What a minibinder needs to engage CinA

The target is damage-inducible protein CinA from Actinomycetaceae.

Target sequence: MSCEEVSCAELINLLEAHKKTIAVAESLTGGLLAAAFVEVPGASHVFRGGVCTYATDTKHSVLGVSERRLAATGPVDPEVAKQMAMGVRSLMDSDFALSTTGVAGPGPSDGHPAGTVFVACAWNGGSTSRQLNLSGERDQVRAGAVCGALALLSDLLKTELLASAR

Starting binder sequence: RPIRPGEEVRYREPNVRISIRHDAEEDLLHAYMIVRRGGRTERIWVTVRPDQQDFLEARLRYLANR

In silico complex, binder last:
């Protein structure tokens, strides 16, 4: 997986240098985010693992995402994405966690057009999510979601690591 | 100056809108940011503990200016 502005290898090196670990929770990306970490030599030093909670109910049963929220918004939602990341962070006992949920296509799903994606990150200080509006076919949307999750992590590490250096 | 429980602070620029509220029951800061850049809209949600307010504000400044 290649993203022009974000290198997964560089993120792994940065996490390792600060002795931090990461886990992932995936829906629409179906394992592609985990694979992006695993394909980098040395990933085992920082990558704890991941889950693919693809069916909506598994977001609750595996990761503890609020059933009431899922009923109200469906699985494509910024709060659902944040709770997925928080859940897998706890499940895998990692320092950071990323999540992806959205509509890969073809066509709309869960009340959203194809290309609507929320990525999220959780850490000891809080959680964040970001909405992406991606173009292209199913495979391009799924790849873009991986890149968006890595970009979110990159942005967070710039601010979180500055706080750690103090 | 800390945002007190029940308070909400808003910042507005031509291409950036930010709200930060301190939820008294959860004791958490919830921020929502909209940035418009080059015809695109970016929507960002951040939740942190109140003792992380400086981190939150620094992160929002970074995201607004990148």
């Amino acid at each position: 997986m290649s993203c022009e502005e974000v290198s997964c290898a560089e993120l792994i090196n940065l996490l390792e240098a600060h002795k931090k670990t990461i886990a992932v929770a995936e829906s629409l990306t179906g394992g592609l985010l985990a694979a992006a970490f695993v394909e980098v030599p040395g990933a085992s030093h920082v990558f704890r693992g991941g889950v693919c909670t693809y069916a909506t109910d598994t977001k609750h049963s595996v990761l503890g995402v609020s059933e009431r929220r899922l009923a109200a918004t469906g699985p494509v939602d910024p709060e659902v994405a944040k709770q997925m990341a928080m859940g897998v962070r706890s499940l895998m006992d990692s320092d950071f966690a990323l999540s992806t949920t959205g509509v890969a296509g073809p066509g709309p799903s869960d009340g959203h057009p194809a290309g609507t994606v929320f990525v999220a990150c959780a850490w000891n200080g809080g959680s964040t999510s970001r909405q992406l509006n991606l173009s292209g076919e199913r495979d391009q949307v799924r790849a873009g979601a991986v890149c968006g999750a890595l970009a979110l992590l990159s942005d967070l590490l710039k601010t979180e690591l500055l706080a750690s250096a103090r | 100056r800390p945002i007190r429980p029940g308070e909400e602070v808003r910042y507005r620029e031509p291409n950036v809108r930010i709200s930060i509220r301190h939820d008294a029951e959860e004791d958490l800061l919830h921020a929502y940011m909209i940035v418009r850049r080059g015809g695109r809209t970016e929507r960002i949600w951040v939740t942190v503990r109140p003792d992380q307010q400086d981190f939150l504000e620094a992160r929002l400044r970074y995201l607004a200016n990148r």

All structures and outcomes here are computed predictions, and none is measured in an assay.

1. The valine 48 to histidine variant, set against the starting binder, is predicted to bind more weakly. Val48, on the binder's fourth strand, only grazes target Trp123, Gly125 and Gly126. Histidine rests against Trp123 and hydrogen bonds to the Gly125 backbone, while binder Arg59 gains a salt bridge to target Glu160. These added contacts do not explain the loss, and the starting sequence remains the working design.

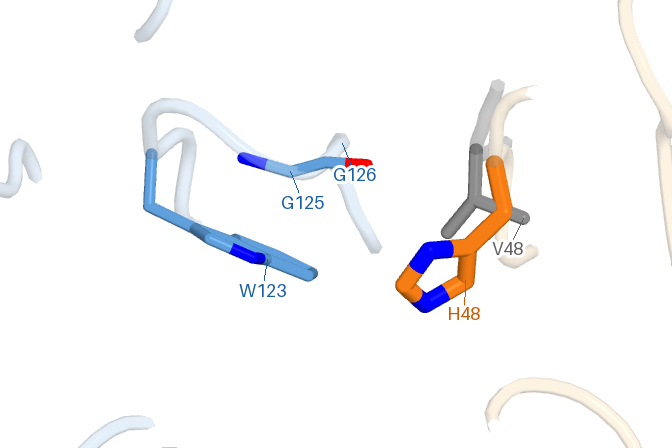
Valine 48 to histidine near target Trp123, Gly125 and Gly126, with the old side chain in gray, the new one in orange and target residues in blue. Dashes in these pictures mark polar contacts in a single prediction; a bond that most other predictions lack is treated as absent in the text.

2. Threonine 47 to isoleucine is flagged for a large loss of predicted affinity. Thr47, also on the fourth strand, hydrogen bonds to target Lys82 and pairs its backbone with target Ser127. Isoleucine keeps the branched shape but is larger and has no hydroxyl, so losing the bond to Lys82 is a plausible cause. The variant cannot be placed reliably on the target, which leaves its contacts unknown. Thr47 stays.

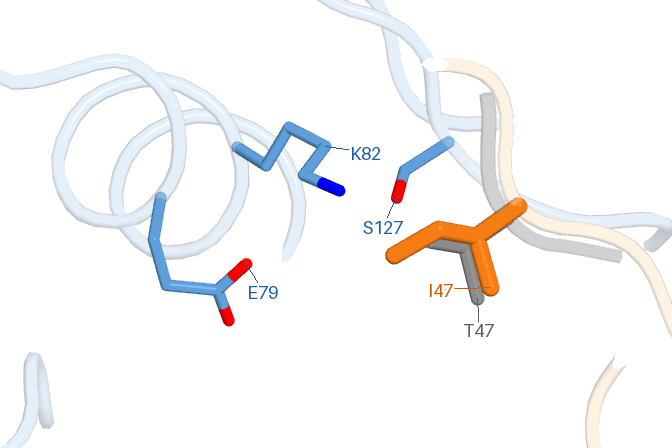
Threonine 47 to isoleucine, laid onto the earlier design's pose, with target Glu79, Lys82 and Ser127.

3. Threonine 41 to leucine and phenylalanine 55 to asparagine come together, and predicted binding improves. On the fourth strand, either residue at position 41 only brushes target Asn133. In the binder's helix, Phe55 lies against target Trp123, Thr159 and Glu160, whereas Asn55 just reaches Glu160. Binder Val48 and Arg59 now settle against Trp123, and Arg59 leaves the like charge of target Arg130 for a salt bridge with Glu160. Removing the ring may let its neighbors fit better, though this variant cannot separate the mutations. Both enter the working design.

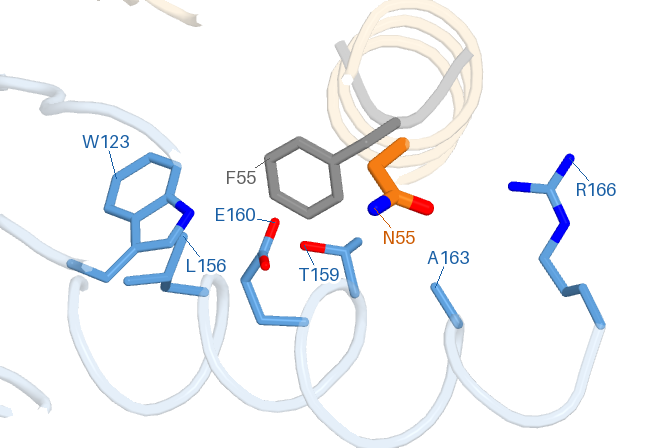
Phenylalanine 55 to asparagine, with target residues including Trp123, Thr159 and Glu160.

4. The aspartate 54 to lysine variant is expected to bind about as well as the working design. Neither side chain at this helix position keeps a steady contact with the target, which probably explains why reversing the charge matters so little. Asp54 is retained.

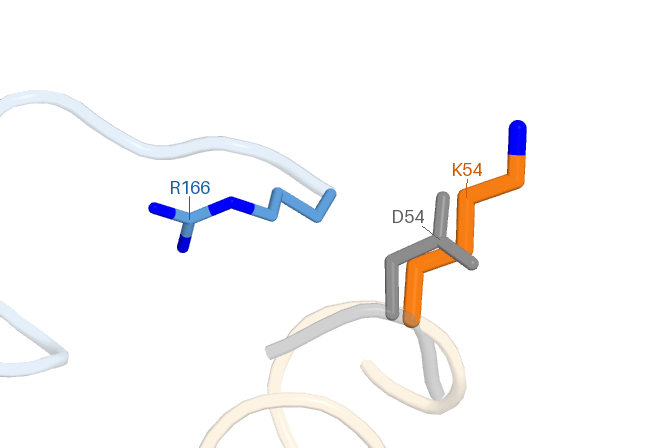
Aspartate 54 to lysine, shown with target Arg166.

5. Valine 48 to methionine registers as roughly neutral for predicted affinity. The longer, flexible side chain keeps the contact with target Trp123 and also lies against Gly125. Meanwhile, binder Gln52 loses its contact with that glycine, and binder Arg59 parts from target Leu156. The gain and the losses may offset each other, and Val48 stays.

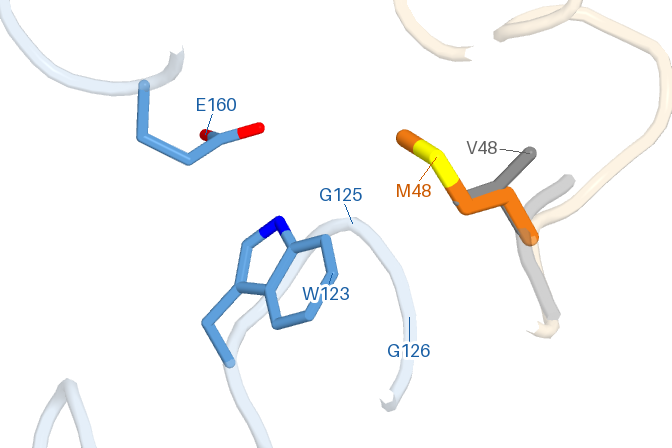
Valine 48 to methionine beside target Trp123, Gly125, Gly126 and Glu160.

6. With valine 48 to leucine, modelled binding worsens sharply. Like methionine, leucine meets target Trp123 and Gly125, and the same contacts of binder Gln52 and Arg59 disappear. Binder Tyr62 additionally reaches target Thr159. Such similar contacts do not explain such different outcomes, although leucine's forked end may be harder to accommodate than methionine's pliable chain. The working design keeps valine.

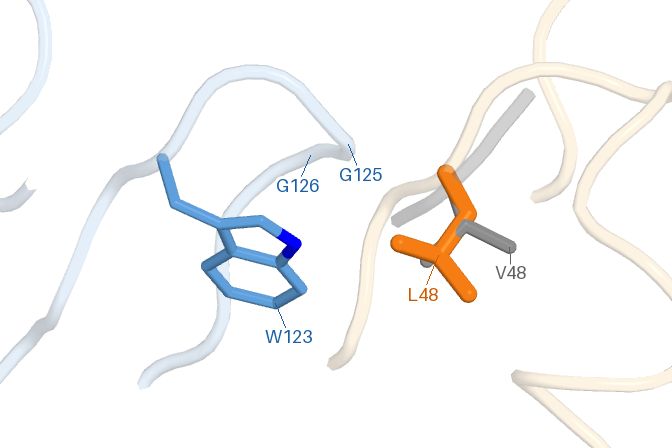
Valine 48 to leucine beside target Trp123, Gly125 and Gly126.

7. The variant combining leucine 41 to threonine with valine 48 to alanine is predicted to be a far weaker binder than the working design. Position 41 gives up its faint touch on target Asn133. Ala48 no longer reaches target Trp123 and only skims Gly125 and Gly126. Binder Tyr62 gains contact with target Thr159 but loses its hydrogen bonds to Asp155 and Lys158. Poorer packing at position 48 is a reasonable suspect, but the mutations are not tested apart here. Neither is kept.

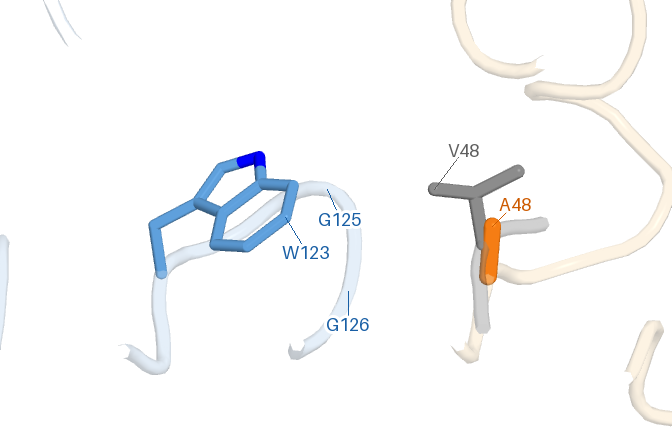
Valine 48 to alanine, shown with target Trp123, Gly125 and Gly126.

8. Asparagine 55 to phenylalanine is flagged for a loss of computed affinity. Asn55 lightly touches target Glu160, while the restored ring finds no lasting partner. Binder Val48 and Arg59 both lose target Trp123, and the salt bridge from Arg59 to Glu160 breaks. This reversal isolates position 55 and supports asparagine as the useful mutation in variant 3, apparently through the contacts it allows other residues to make. Asn55 stays.

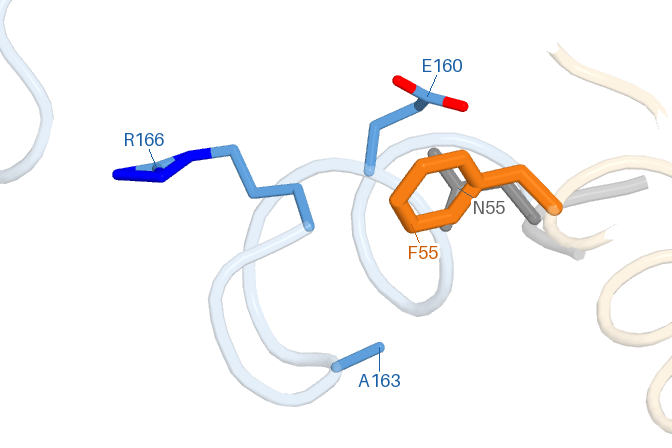
Asparagine 55 to phenylalanine, with target Glu160, Ala163 and Arg166.

9. For arginine 59 to tyrosine, the prediction is that binding improves. From the helix, Arg59 lies against target Trp123, Leu156 and Thr159, with a hydrogen bond to Thr159 and a salt bridge to Glu160. Tyrosine instead rests on Asp155, Leu156 and Thr159 of the target helix and hydrogen bonds to target Arg130. Binder Tyr62 gains Thr159, while binder Val48 loses Trp123. A neutral ring with a polar tip seems to suit this partly nonpolar site well enough to outweigh the lost salt bridge. Tyr59 joins the working design.

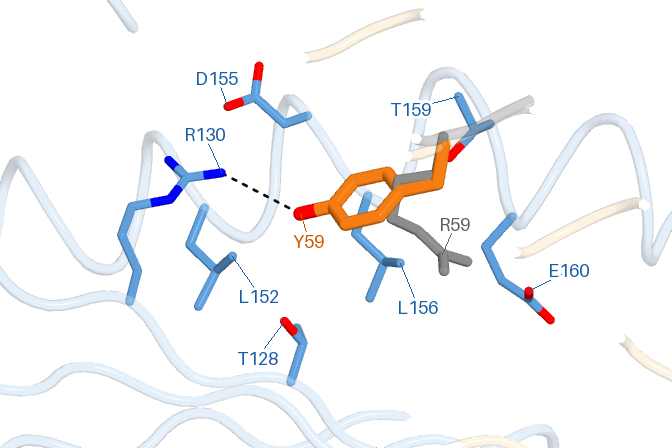
Arginine 59 to tyrosine among target residues including Arg130, Asp155, Leu156, Thr159 and Glu160.

10. The leucine 41 to threonine variant is computed to be roughly equivalent to the working design. Either side chain makes only glancing contact with target Asn133. This points toward positions 55 and 48 as the causes in variants 3 and 7, respectively, although the surrounding sequence has since changed. Leu41 is carried forward.

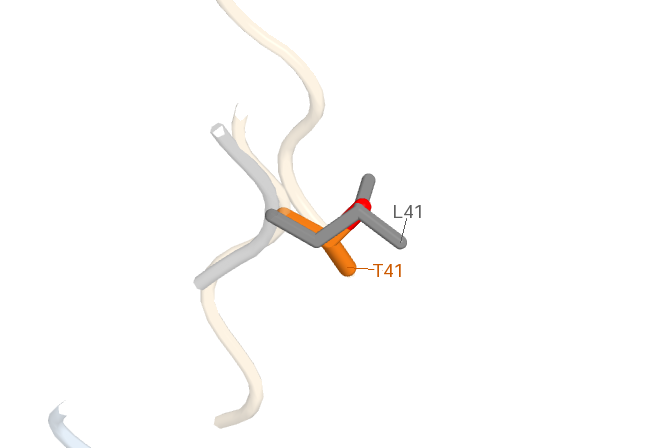
Leucine 41 to threonine, with no target residue close enough to be drawn.

11. Arginine 49 to lysine registers as little change in predicted affinity. Arg49, in the loop after the fourth strand, hydrogen bonds to the backbone of target Asn124 and pairs its own backbone with Gly125. Lysine keeps only the backbone pairing. Binder Val48 and Gln52 slip away from Gly125, and binder Asn55 meets target Leu161. The bond to Asn124 appears dispensable, but Arg49 stays.

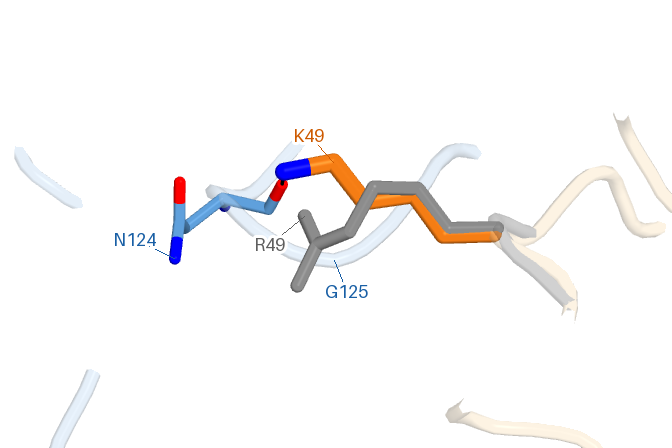
Arginine 49 to lysine beside target Asn124 and Gly125.

12. With isoleucine 44 to histidine, modelled binding holds. Ile44, on the fourth strand, only skirts target Thr128, Ser129 and Arg130. Histidine leans against Arg130 and hydrogen bonds to it, while binder Tyr62 loses target Thr159. The new bond may do no more than repay that loss and the cost of taking a polar ring out of water. The mutation is not adopted.

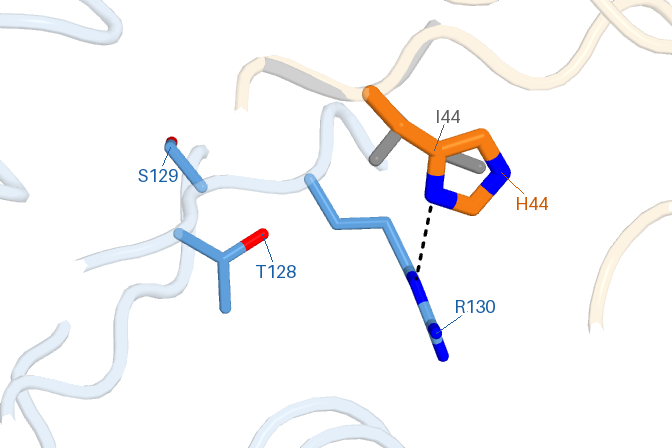
Isoleucine 44 to histidine near target Thr128, Ser129 and Arg130.

13. The isoleucine 44 to tyrosine variant, set against the working design, is predicted to be a stronger binder. Where isoleucine makes slight contact, tyrosine lies against target Arg130. Binder Tyr59 moves its hydrogen bond from Arg130 to target Thr128 and nestles against that residue. Binder Trp45 loses its backbone bond to Thr128, and binder Val48 its contact with target Gly125. Since histidine also reaches Arg130 without a gain, the benefit may come from the larger ring's affinity for a cation, or from the shift of Tyr59. Tyr44 enters the working design.

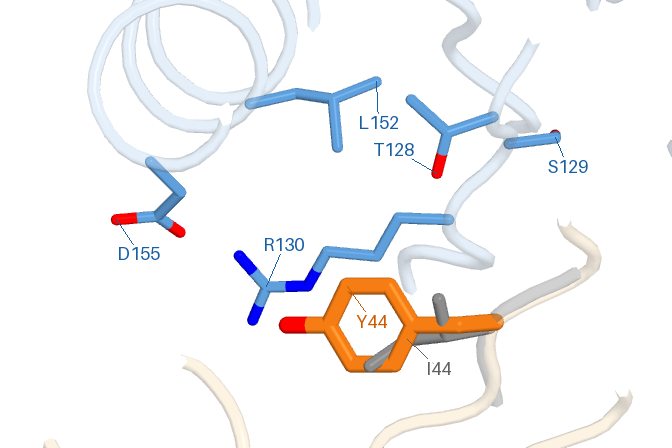
Isoleucine 44 to tyrosine with target Thr128, Ser129, Arg130, Leu152 and Asp155.

14. Arginine 49 to glutamine comes out about neutral for computed affinity. The positive charge and the bond to target Asn124 go, while the backbone pairing with target Gly125 persists. This suggests that the loop position needs no charge. The working design is unchanged.

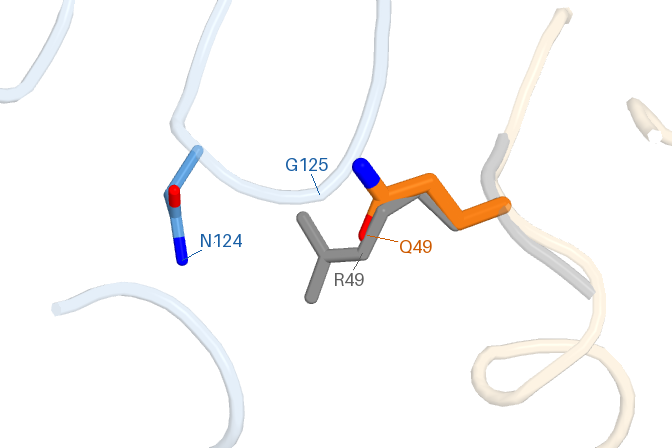
Arginine 49 to glutamine near target Asn124 and Gly125.

15. For arginine 49 to glutamate, predicted binding stays about level. Glutamate loses the bond to target Asn124 but keeps the backbone pairing with Gly125 and rests against that glycine. Binder Gln52 gains hydrogen bonds to target Trp123 and the Asn124 backbone. Even a reversed charge is tolerated, probably because the main chain supplies the contact that matters. Arg49 is retained.

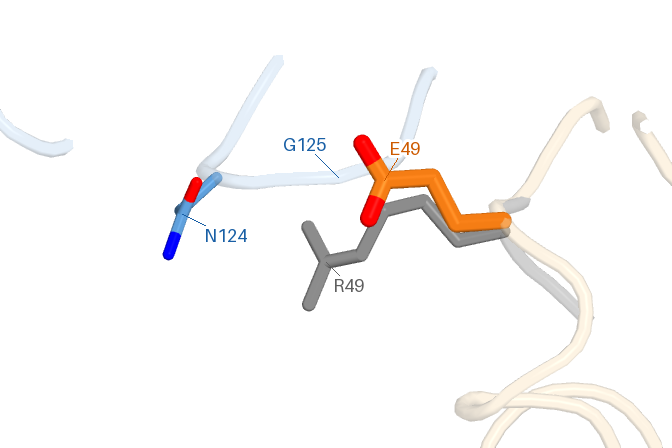
Arginine 49 to glutamate, shown with target Asn124 and Gly125.

16. The arginine 49 to tyrosine variant is expected to bind much like the working design. Tyrosine also drops the bond to target Asn124, preserves the backbone pairing and lies against Gly125. New packing of binder Glu42 against target Arg130, and of binder Val48 against Gly125, brings no clear benefit. Arg49 stays.

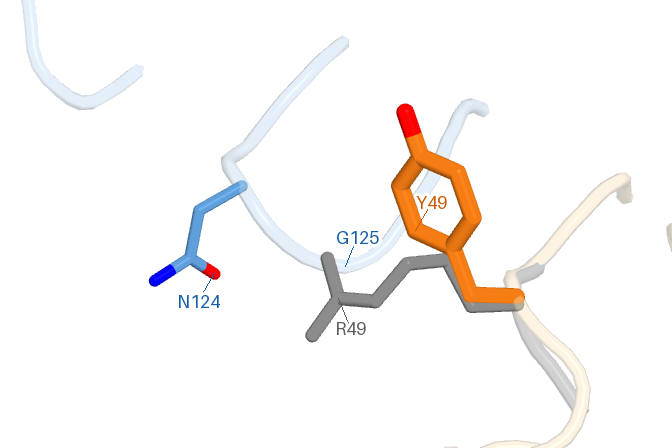
Arginine 49 to tyrosine beside target Asn124 and Gly125.

The best design overall is variant 13, which carries threonine 41 to leucine, isoleucine 44 to tyrosine, phenylalanine 55 to asparagine and arginine 59 to tyrosine. It is predicted to bind far better than the starting design, and its interface is modelled with confidence.

Final binder sequence: RPIRPGEEVRYREPNVRISIRHDAEEDLLHAYMIVRRGGRLERYWVTVRPDQQDNLEAYLRYLANR

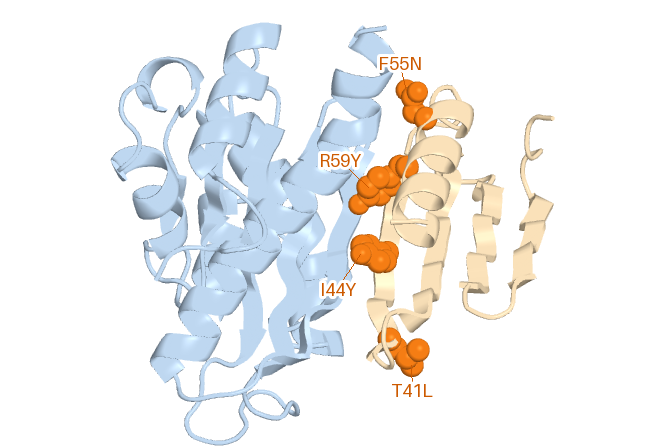
The whole final complex, with the target in pale blue, the binder in pale orange and the side chains that differ from the start as orange spheres.

The predictions favor a binder that lays a strand along the target's own, with backbone hydrogen bonds from binder positions 43, 45, 47 and 49 to target Gln131, Ser129, Ser127 and Gly125. Along this strand, they favor tyrosine at 44 against target Arg130, threonine at 47 for a hydrogen bond to target Lys82, and valine at 48 beside target Trp123, where methionine is also tolerated. Binder Trp45 covers target Pro78, Phe118 and Gln131, and binder Glu42 forms a salt bridge with Arg130, though neither position is tested by mutation.

On the binder's helix, the predictions favor tyrosine at 59, which meets target Thr128 and Leu156, and the small, polar asparagine at 55. Binder Tyr62, Leu63 and Arg66, also untested, gather around target Asp155. Binder positions 41, 49 and 54 accept the substitutions tried with little predicted effect. The choices to avoid are isoleucine at 47, phenylalanine at 55, and leucine, histidine or probably alanine at 48.